# Designing a minibinder against a bacterial SCP2 domain-containing protein

The surface this binder covers is a mostly helical patch of a bacterial SCP2 domain-containing protein, where tryptophan, methionine and small nonpolar side chains lie among several arginines. The binder has 82 residues and faces the patch with its second and third helices.

Target sequence: MMETFVSRLPAVVNNDPEFANVARFFSADILLECGAKQWLVHVRDGRVAGALGAPRFDTPWDFALRAPEDVWERFTRTLPPPLFTDIWALRMRVPEFRWEGNTLLAVRHARAVARMLELLRTCREQSDGRD

Starting binder: MSRRERIAKVYKELIDELEKDESKQSYANDLKIVYNILFEDDDPSDNDVENALFYFNVAIDYYEEKYGDKFDELEKELEKLQ

Every structure and effect described here is computed, and none rests on a binding measurement. Each design alters the binder and is compared with the incumbent, the best design so far, which at first is the starting sequence.

## Design 1: D30Y

What happens when tyrosine replaces an aspartate in the binder's second helix?

Prediction: The change is expected to hurt badly. Binder Asp30 forms a salt bridge with target Arg91, whereas the tyrosine variant has no reliable bound position. Losing the charge, adding a bulky ring, or both may be responsible.

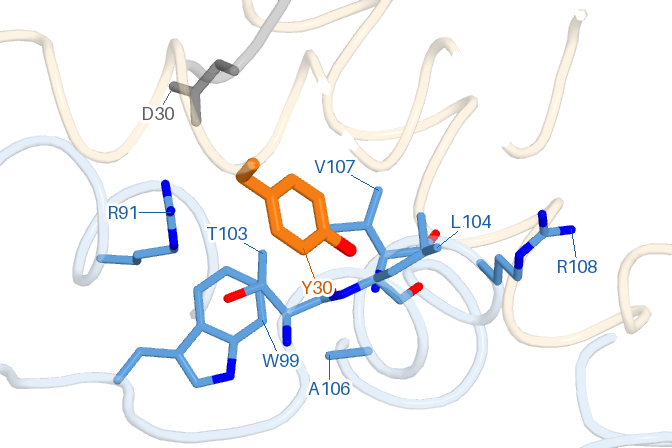
D30Y is overlaid on the incumbent's pose near target Arg91, Thr103 and Val107, with the old side chain gray, the new one orange and target residues blue. These views use one predicted model apiece and draw its polar contacts as dashes; the discussion ignores those that don't recur across predictions.

## Design 2: I33L + N51L + Y63T

How does the binder take a leucine in each interface helix and a threonine in a loop?

Prediction: The combination is computed to be highly unfavorable. Binder Ile33 rests on target Thr103 and Val107, Asn51 hydrogen-bonds to the backbone of target Arg108, Ala110 and Arg111, and Tyr63 has no stable partner. The variant's placement is uncertain. Leucine cannot make the asparagine's hydrogen bonds, though no single change can be blamed.

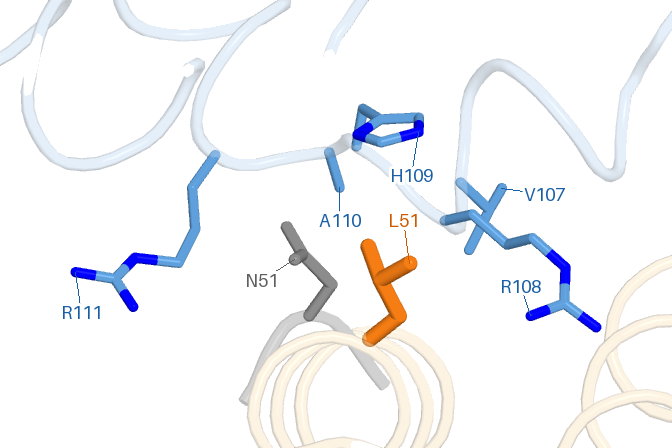
N51L is overlaid on the incumbent's pose beside target Val107 through Arg111.

## Design 3: N51W

What does tryptophan alone do at position 51, in the third helix?

Prediction: It is predicted to be strongly deleterious. The binder's small amide fits against the target's main chain and touches its Arg108 and His109. An indole probably cannot reproduce that fit, and no convincing complex emerges.

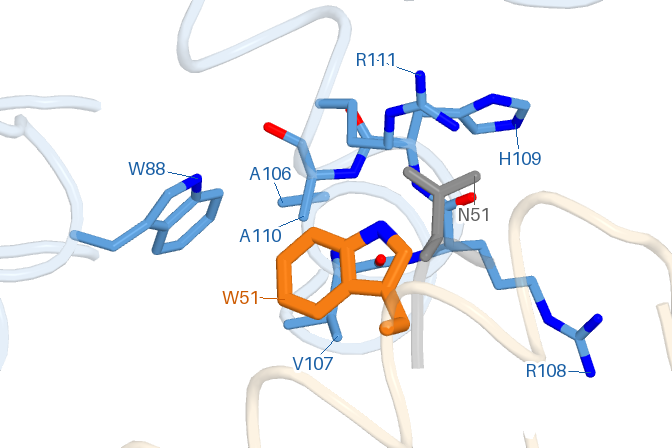
N51W is overlaid on the incumbent's pose among target Trp88 and Ala106 through Arg111.

## Design 4: N47T

Can threonine stand in for the asparagine a turn earlier?

Prediction: This change is expected to hurt. Binder Asn47 only grazes target Val22, Arg108 and His109, yet the docking becomes doubtful with threonine. Such faint contacts do not explain the loss.

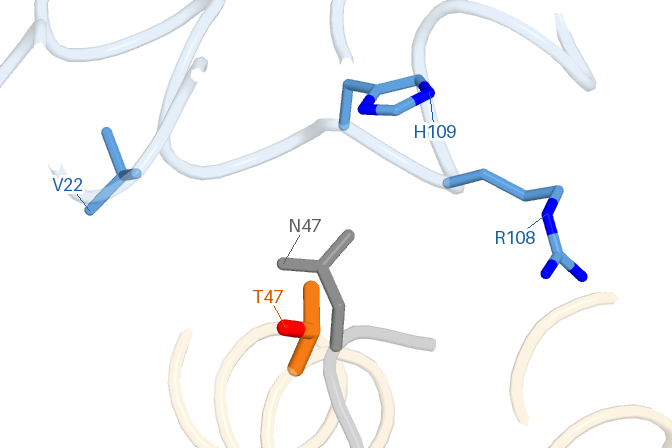
N47T is shown with target Val22, Arg108 and His109.

## Design 5: N51G + V58I + D61W

What follows from shrinking one side chain on the third helix and enlarging two others?

Prediction: Together they are computed to be very unfavorable, with no dependable binding mode. Glycine removes the amide that binder Asn51 offers the target backbone. Isoleucine adds bulk where Val58 meets target Trp88 and Met92, and tryptophan replaces an aspartate that just brushes target Arg93. Any of these could contribute.

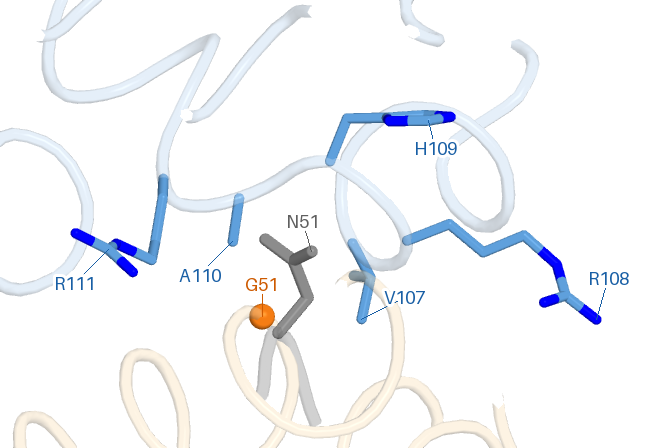
N51G is shown beside target Val107 through Arg111.

## Design 6: E40S

How does serine fare in place of a loop glutamate?

Prediction: A strongly deleterious effect is predicted. Binder Glu40 makes no lasting contact with the target, so the contacts cannot say why the variant fails to settle. Negative charge near an arginine-rich surface might matter, as might the loop's shape.

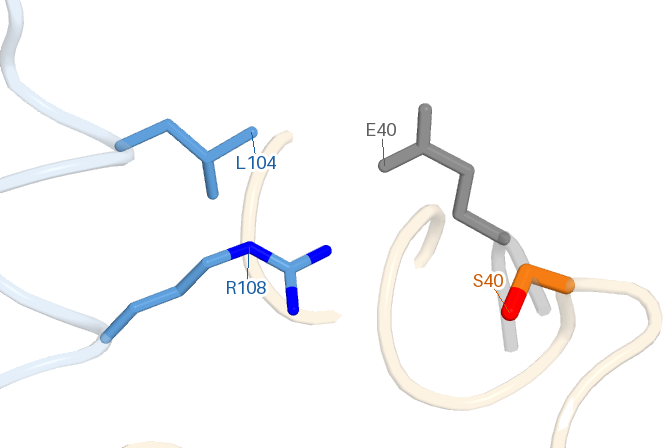
E40S is overlaid on the incumbent's pose near target Leu104 and Arg108.

## Design 7: D30S

What about a small polar side chain at position 30?

Prediction: Serine is expected to hurt severely. It gives up the salt bridge to target Arg91, and the binder can no longer be placed with confidence. Bulk is no issue here, so the likelier cause is an interaction lost with nothing to replace it.

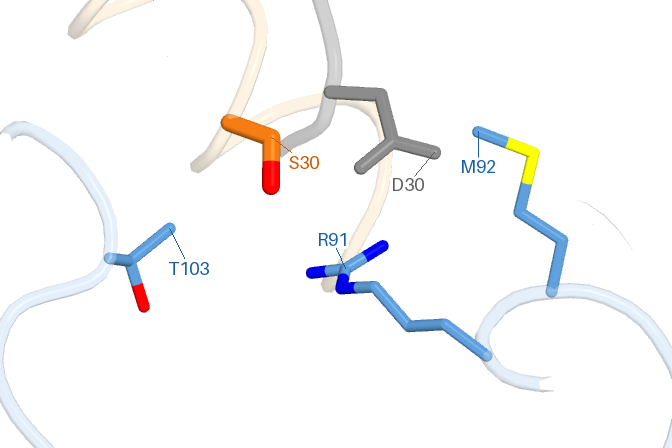
D30S is overlaid on the incumbent's pose near target Arg91, Met92 and Thr103.

## Design 8: D48E

What does lengthening an acidic side chain on the third helix do?

Prediction: The change is computed to be unfavorable. Binder Asp48 pairs with target Arg108. Glutamate keeps the charge but leaves the pose in doubt, suggesting that the carboxylate's position matters too.

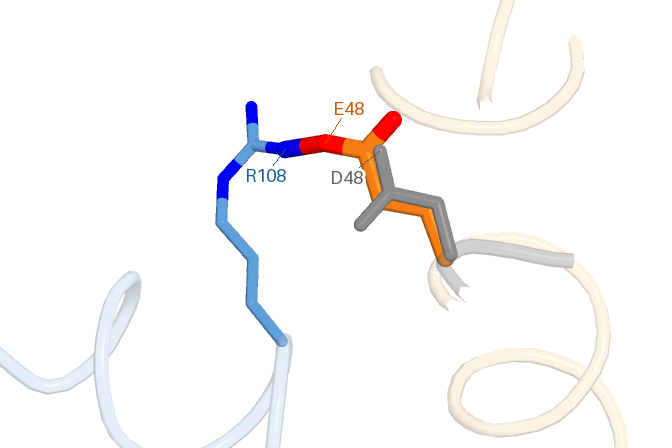
D48E is shown with target Arg108.

## Design 9: E50M

And if methionine replaces a nearby glutamate?

Prediction: This is predicted to be deleterious. Binder Glu50 forms a salt bridge with target Arg111. Methionine has similar reach but no charge, which may be why its complex is poorly defined.

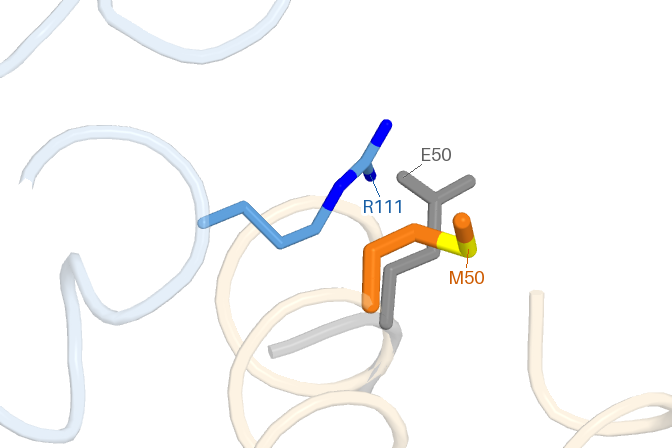
E50M is shown with target Arg111.

## Design 10: I37W

How does a larger hydrophobic residue behave on the second helix?

Prediction: Tryptophan is expected to hurt considerably. Binder Ile37 nestles against target Leu104, Val107 and Arg108, and the variant finds no trustworthy arrangement. The ring system is probably too large for this spot.

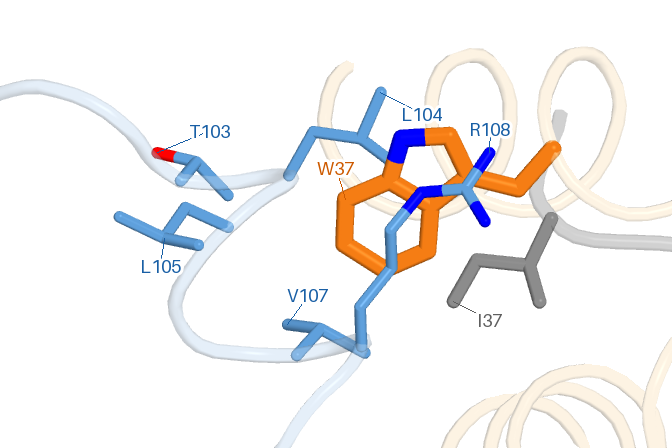
I37W is overlaid on the incumbent's pose near target Leu104, Val107 and Arg108.

## Design 11: F54K

What comes of trading a phenylalanine on the third helix for lysine?

Prediction: The trade is computed to be highly unfavorable. Binder Phe54 lies against target Ala110, Arg111 and Ala114, while the lysine variant cannot be reliably docked. A slender chain ending in a compact charge may substitute poorly for a flat group.

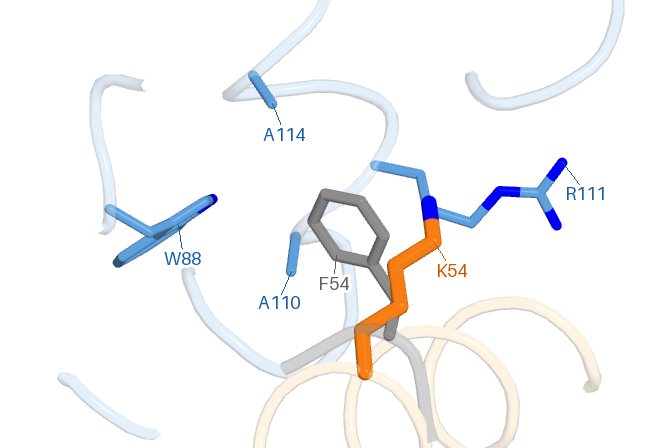
F54K is overlaid on the incumbent's pose near target Trp88, Ala110, Arg111 and Ala114.

## Design 12: D30T + F54Y + Y55V

What do threonine at 30, tyrosine at 54 and valine at 55 do together?

Prediction: They are predicted to be strongly beneficial, and this design becomes the incumbent. Binder Thr30 replaces the salt bridge to target Arg91 with a hydrogen bond and close packing. Tyr54 keeps the phenylalanine's contacts, reaches target Trp88 and hydrogen-bonds to target Asp86, a polar partner that suits its hydroxyl.

Binder Val55 still touches target Trp88 but gives up the tyrosine's contacts with Met92 and Val107 and its hydrogen bond to Arg91. Binder Asp48 also gains packing against target Arg108. The smaller valine may let the helices seat better, but credit belongs to the set.

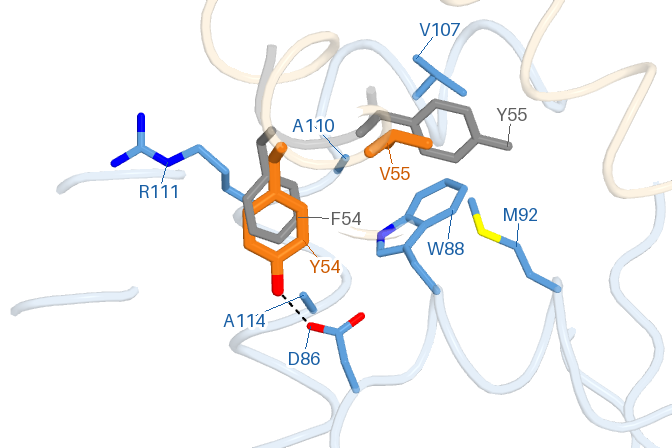
F54Y and Y55V are shown with target Asp86, Trp88, Met92, Val107 and Arg111.

## Design 13: A52E

What is the effect of glutamate in place of an alanine on the third helix?

Prediction: It is expected to hurt greatly. Binder Ala52 only skims target Val107, whereas glutamate presses against it. Binder Ile37 gains contact with target Leu104 and Val107, and Ser26 with the Arg91 backbone, but Val58 loses target Met92. An unpaired charge against a nonpolar side chain plausibly outweighs the gains.

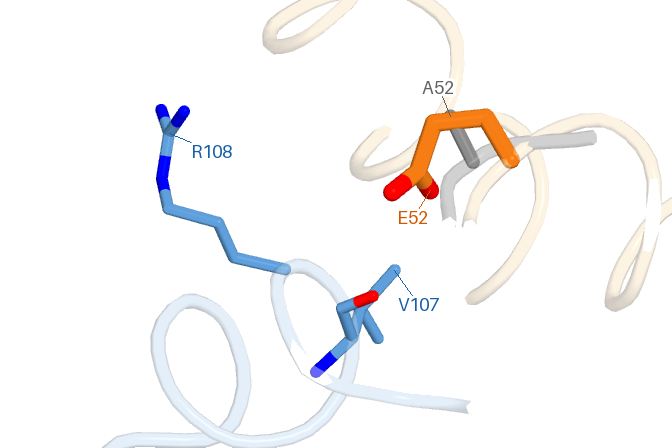
A52E is shown with target Val107 and Arg108.

## Design 14: T30E + N51E + Y62Q

How do two glutamates and a glutamine fare across the two helices?

Prediction: The set is computed to be very unfavorable. Binder Glu30 restores a salt bridge to target Arg91 and touches Thr103 and Val107. Gln62 keeps the tyrosine's contact with target Arg93, adds a hydrogen bond to it and reaches Ala89 and Met92.

Binder Glu51 still bonds to the backbone of target Ala110 and Arg111 but no longer to that of Arg108, perhaps because a carboxylate, unlike an amide, cannot donate hydrogen bonds. Binder Val58 also loses target Met92. The cause is not isolated, but new contacts clearly do not guarantee improvement.

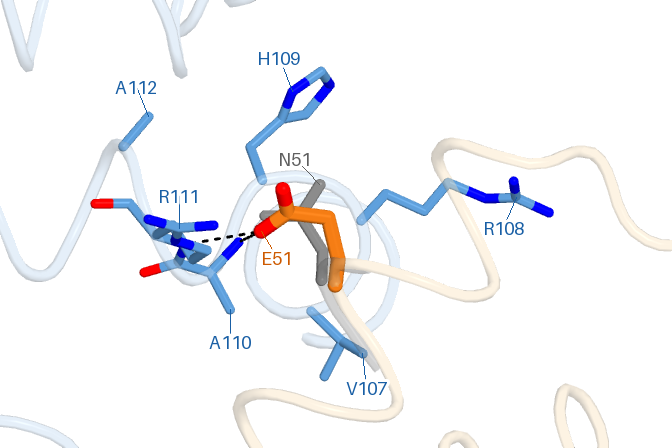
N51E is shown beside target Val107 through Ala112.

## Design 15: Y54R

What does arginine do at position 54?

Prediction: It is predicted to be roughly neutral, and the incumbent keeps its tyrosine. Binder Arg54 turns the hydrogen bond with target Asp86 into a salt bridge but packs only against Arg111, leaving Trp88, Ala110 and Ala114.

Around target Arg111, binder Asn47 and Asn51 gain hydrogen bonds and Glu50 gains packing, while Asn51 loses packing. Binder Asp48 also stops packing against target Arg108. The polar gains seem to balance the lost coverage.

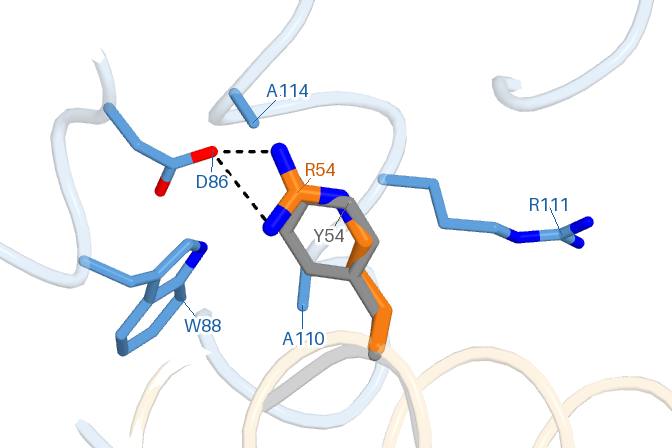
Y54R is shown with target Asp86, Trp88, Ala110, Arg111 and Ala114.

## Design 16: Y27M + T30L + Y54K

What happens with methionine and leucine on the second helix and lysine on the third?

Prediction: This combination is expected to hurt badly, and its bound position is unresolved. Methionine replaces the ring that binder Tyr27 sets against target Met92, and leucine cannot make the hydrogen bond from Thr30 to target Arg91. Lysine displaces the tyrosine that reaches target Asp86. Its earlier result makes it a suspect, though possibly not the only one.

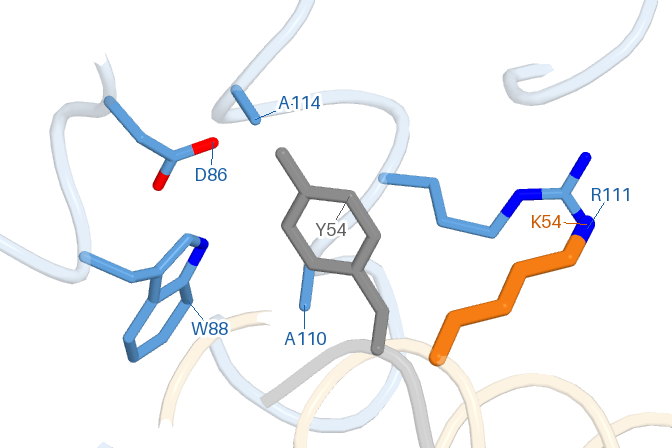
Y54K is overlaid on the incumbent's pose near target Asp86, Trp88 and Arg111.

## Design 17: N51K

How does a long, basic side chain fare at position 51?

Prediction: Lysine is predicted to be strongly deleterious, and no credible pose results. It removes the amide that engages the target backbone and would put positive charge near target Arg108 and Arg111. Since neutral and acidic replacements also fare poorly, the lost amide is the likely common factor.

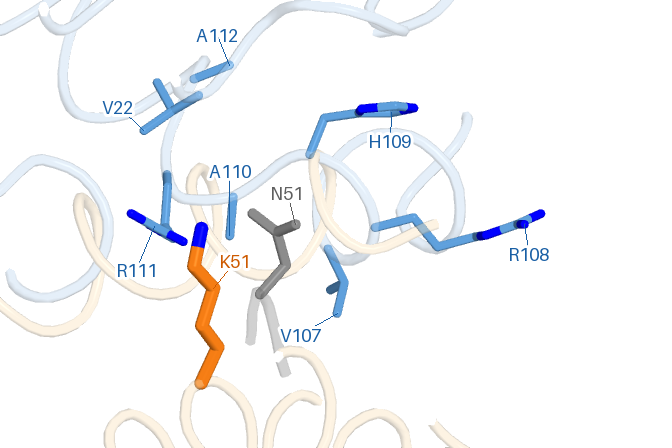
N51K is overlaid on the incumbent's pose near target Val22 and Val107 through Ala112.

## Design 18: Y63V

What does valine do in place of the loop tyrosine after the third helix?

Prediction: The change is computed to be favorable, giving a new incumbent. Neither residue holds a steady contact with the target, so the effect is presumably indirect. Binder Tyr27 gains packing against target Arg93 as Tyr62 loses it, and binder Ile37 regains target Leu104 and Val107. The binder may sit a little differently.

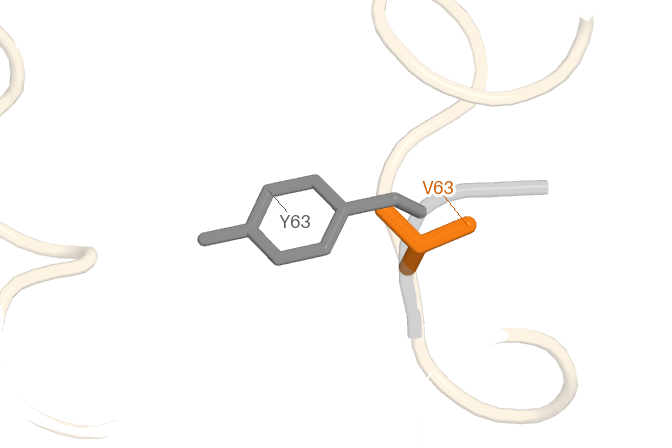
Y63V is shown with no target residue close enough to draw.

## Design 19: S26R

What follows when arginine replaces a serine on the second helix?

Prediction: This is expected to help, and the design becomes the incumbent. Binder Ser26 touches target Met92 and hydrogen-bonds to the Arg91 backbone. Arginine gives up that bond, keeps Met92 and extends to target Pro95. Binder Thr30 regains packing against target Arg91, while Asn51 loses packing against Arg111. The arginine forms no salt bridge, so its long hydrocarbon stem may be what counts.

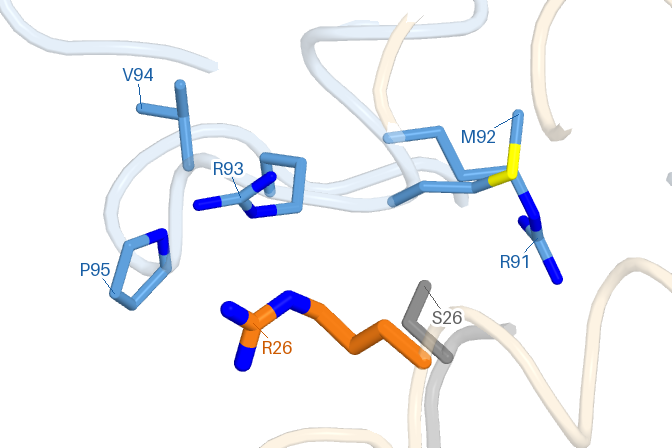
S26R is shown beside target Arg91 through Pro95.

## The resulting binder

The best design carries S26R + D30T + F54Y + Y55V + Y63V. It is predicted to be far better than the start, with a confidently modelled interface.

Final binder: MSRRERIAKVYKELIDELEKDESKQRYANTLKIVYNILFEDDDPSDNDVENALYVFNVAIDYVEEKYGDKFDELEKELEKLQ

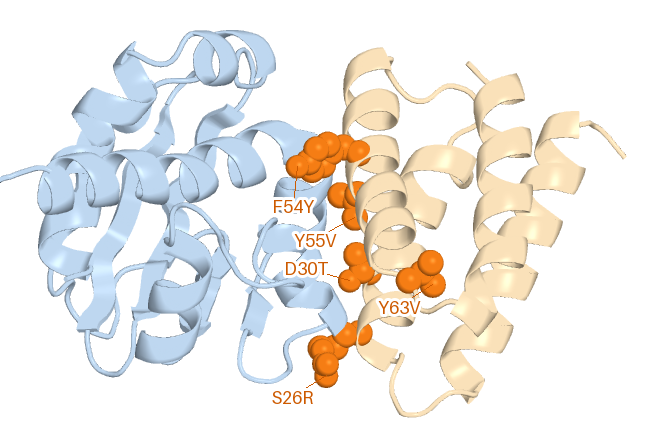
The whole complex shows the target in pale blue, the binder in pale orange and the side chains that differ from the start as orange spheres.

## What this target wants from a binder

The predictions favor modest nonpolar side chains over the target's hydrophobic surface. Binder Ile33 and Ile37 cover target Leu104 and Val107, while Val55, Val58 and Ala59 between them cover Trp88 and Met92. Toward one end, binder Arg26 and Tyr27 lie against target Met92, and Tyr62 packs against target Leu83 and Ala89 while hydrogen-bonding to Thr85 and, through backbone, to Arg93.

They also favor well-placed polar groups: asparagine at binder position 51 for the target backbone, aspartate at 48 for target Arg108 and glutamate at 50 for target Arg111. Position 54 suits a flat group that reaches target Asp86, either tyrosine or arginine. Threonine at 30 engages target Arg91, though it is seen only alongside Tyr54 and Val55.

The predictions argue against replacing binder Asn51, and against tyrosine or serine at 30, tryptophan at 37, glutamate at 52 and lysine at 54. Positions with little or no target contact matter as well, with the models preferring to keep binder Glu40 and Asn47 and to place valine at 63.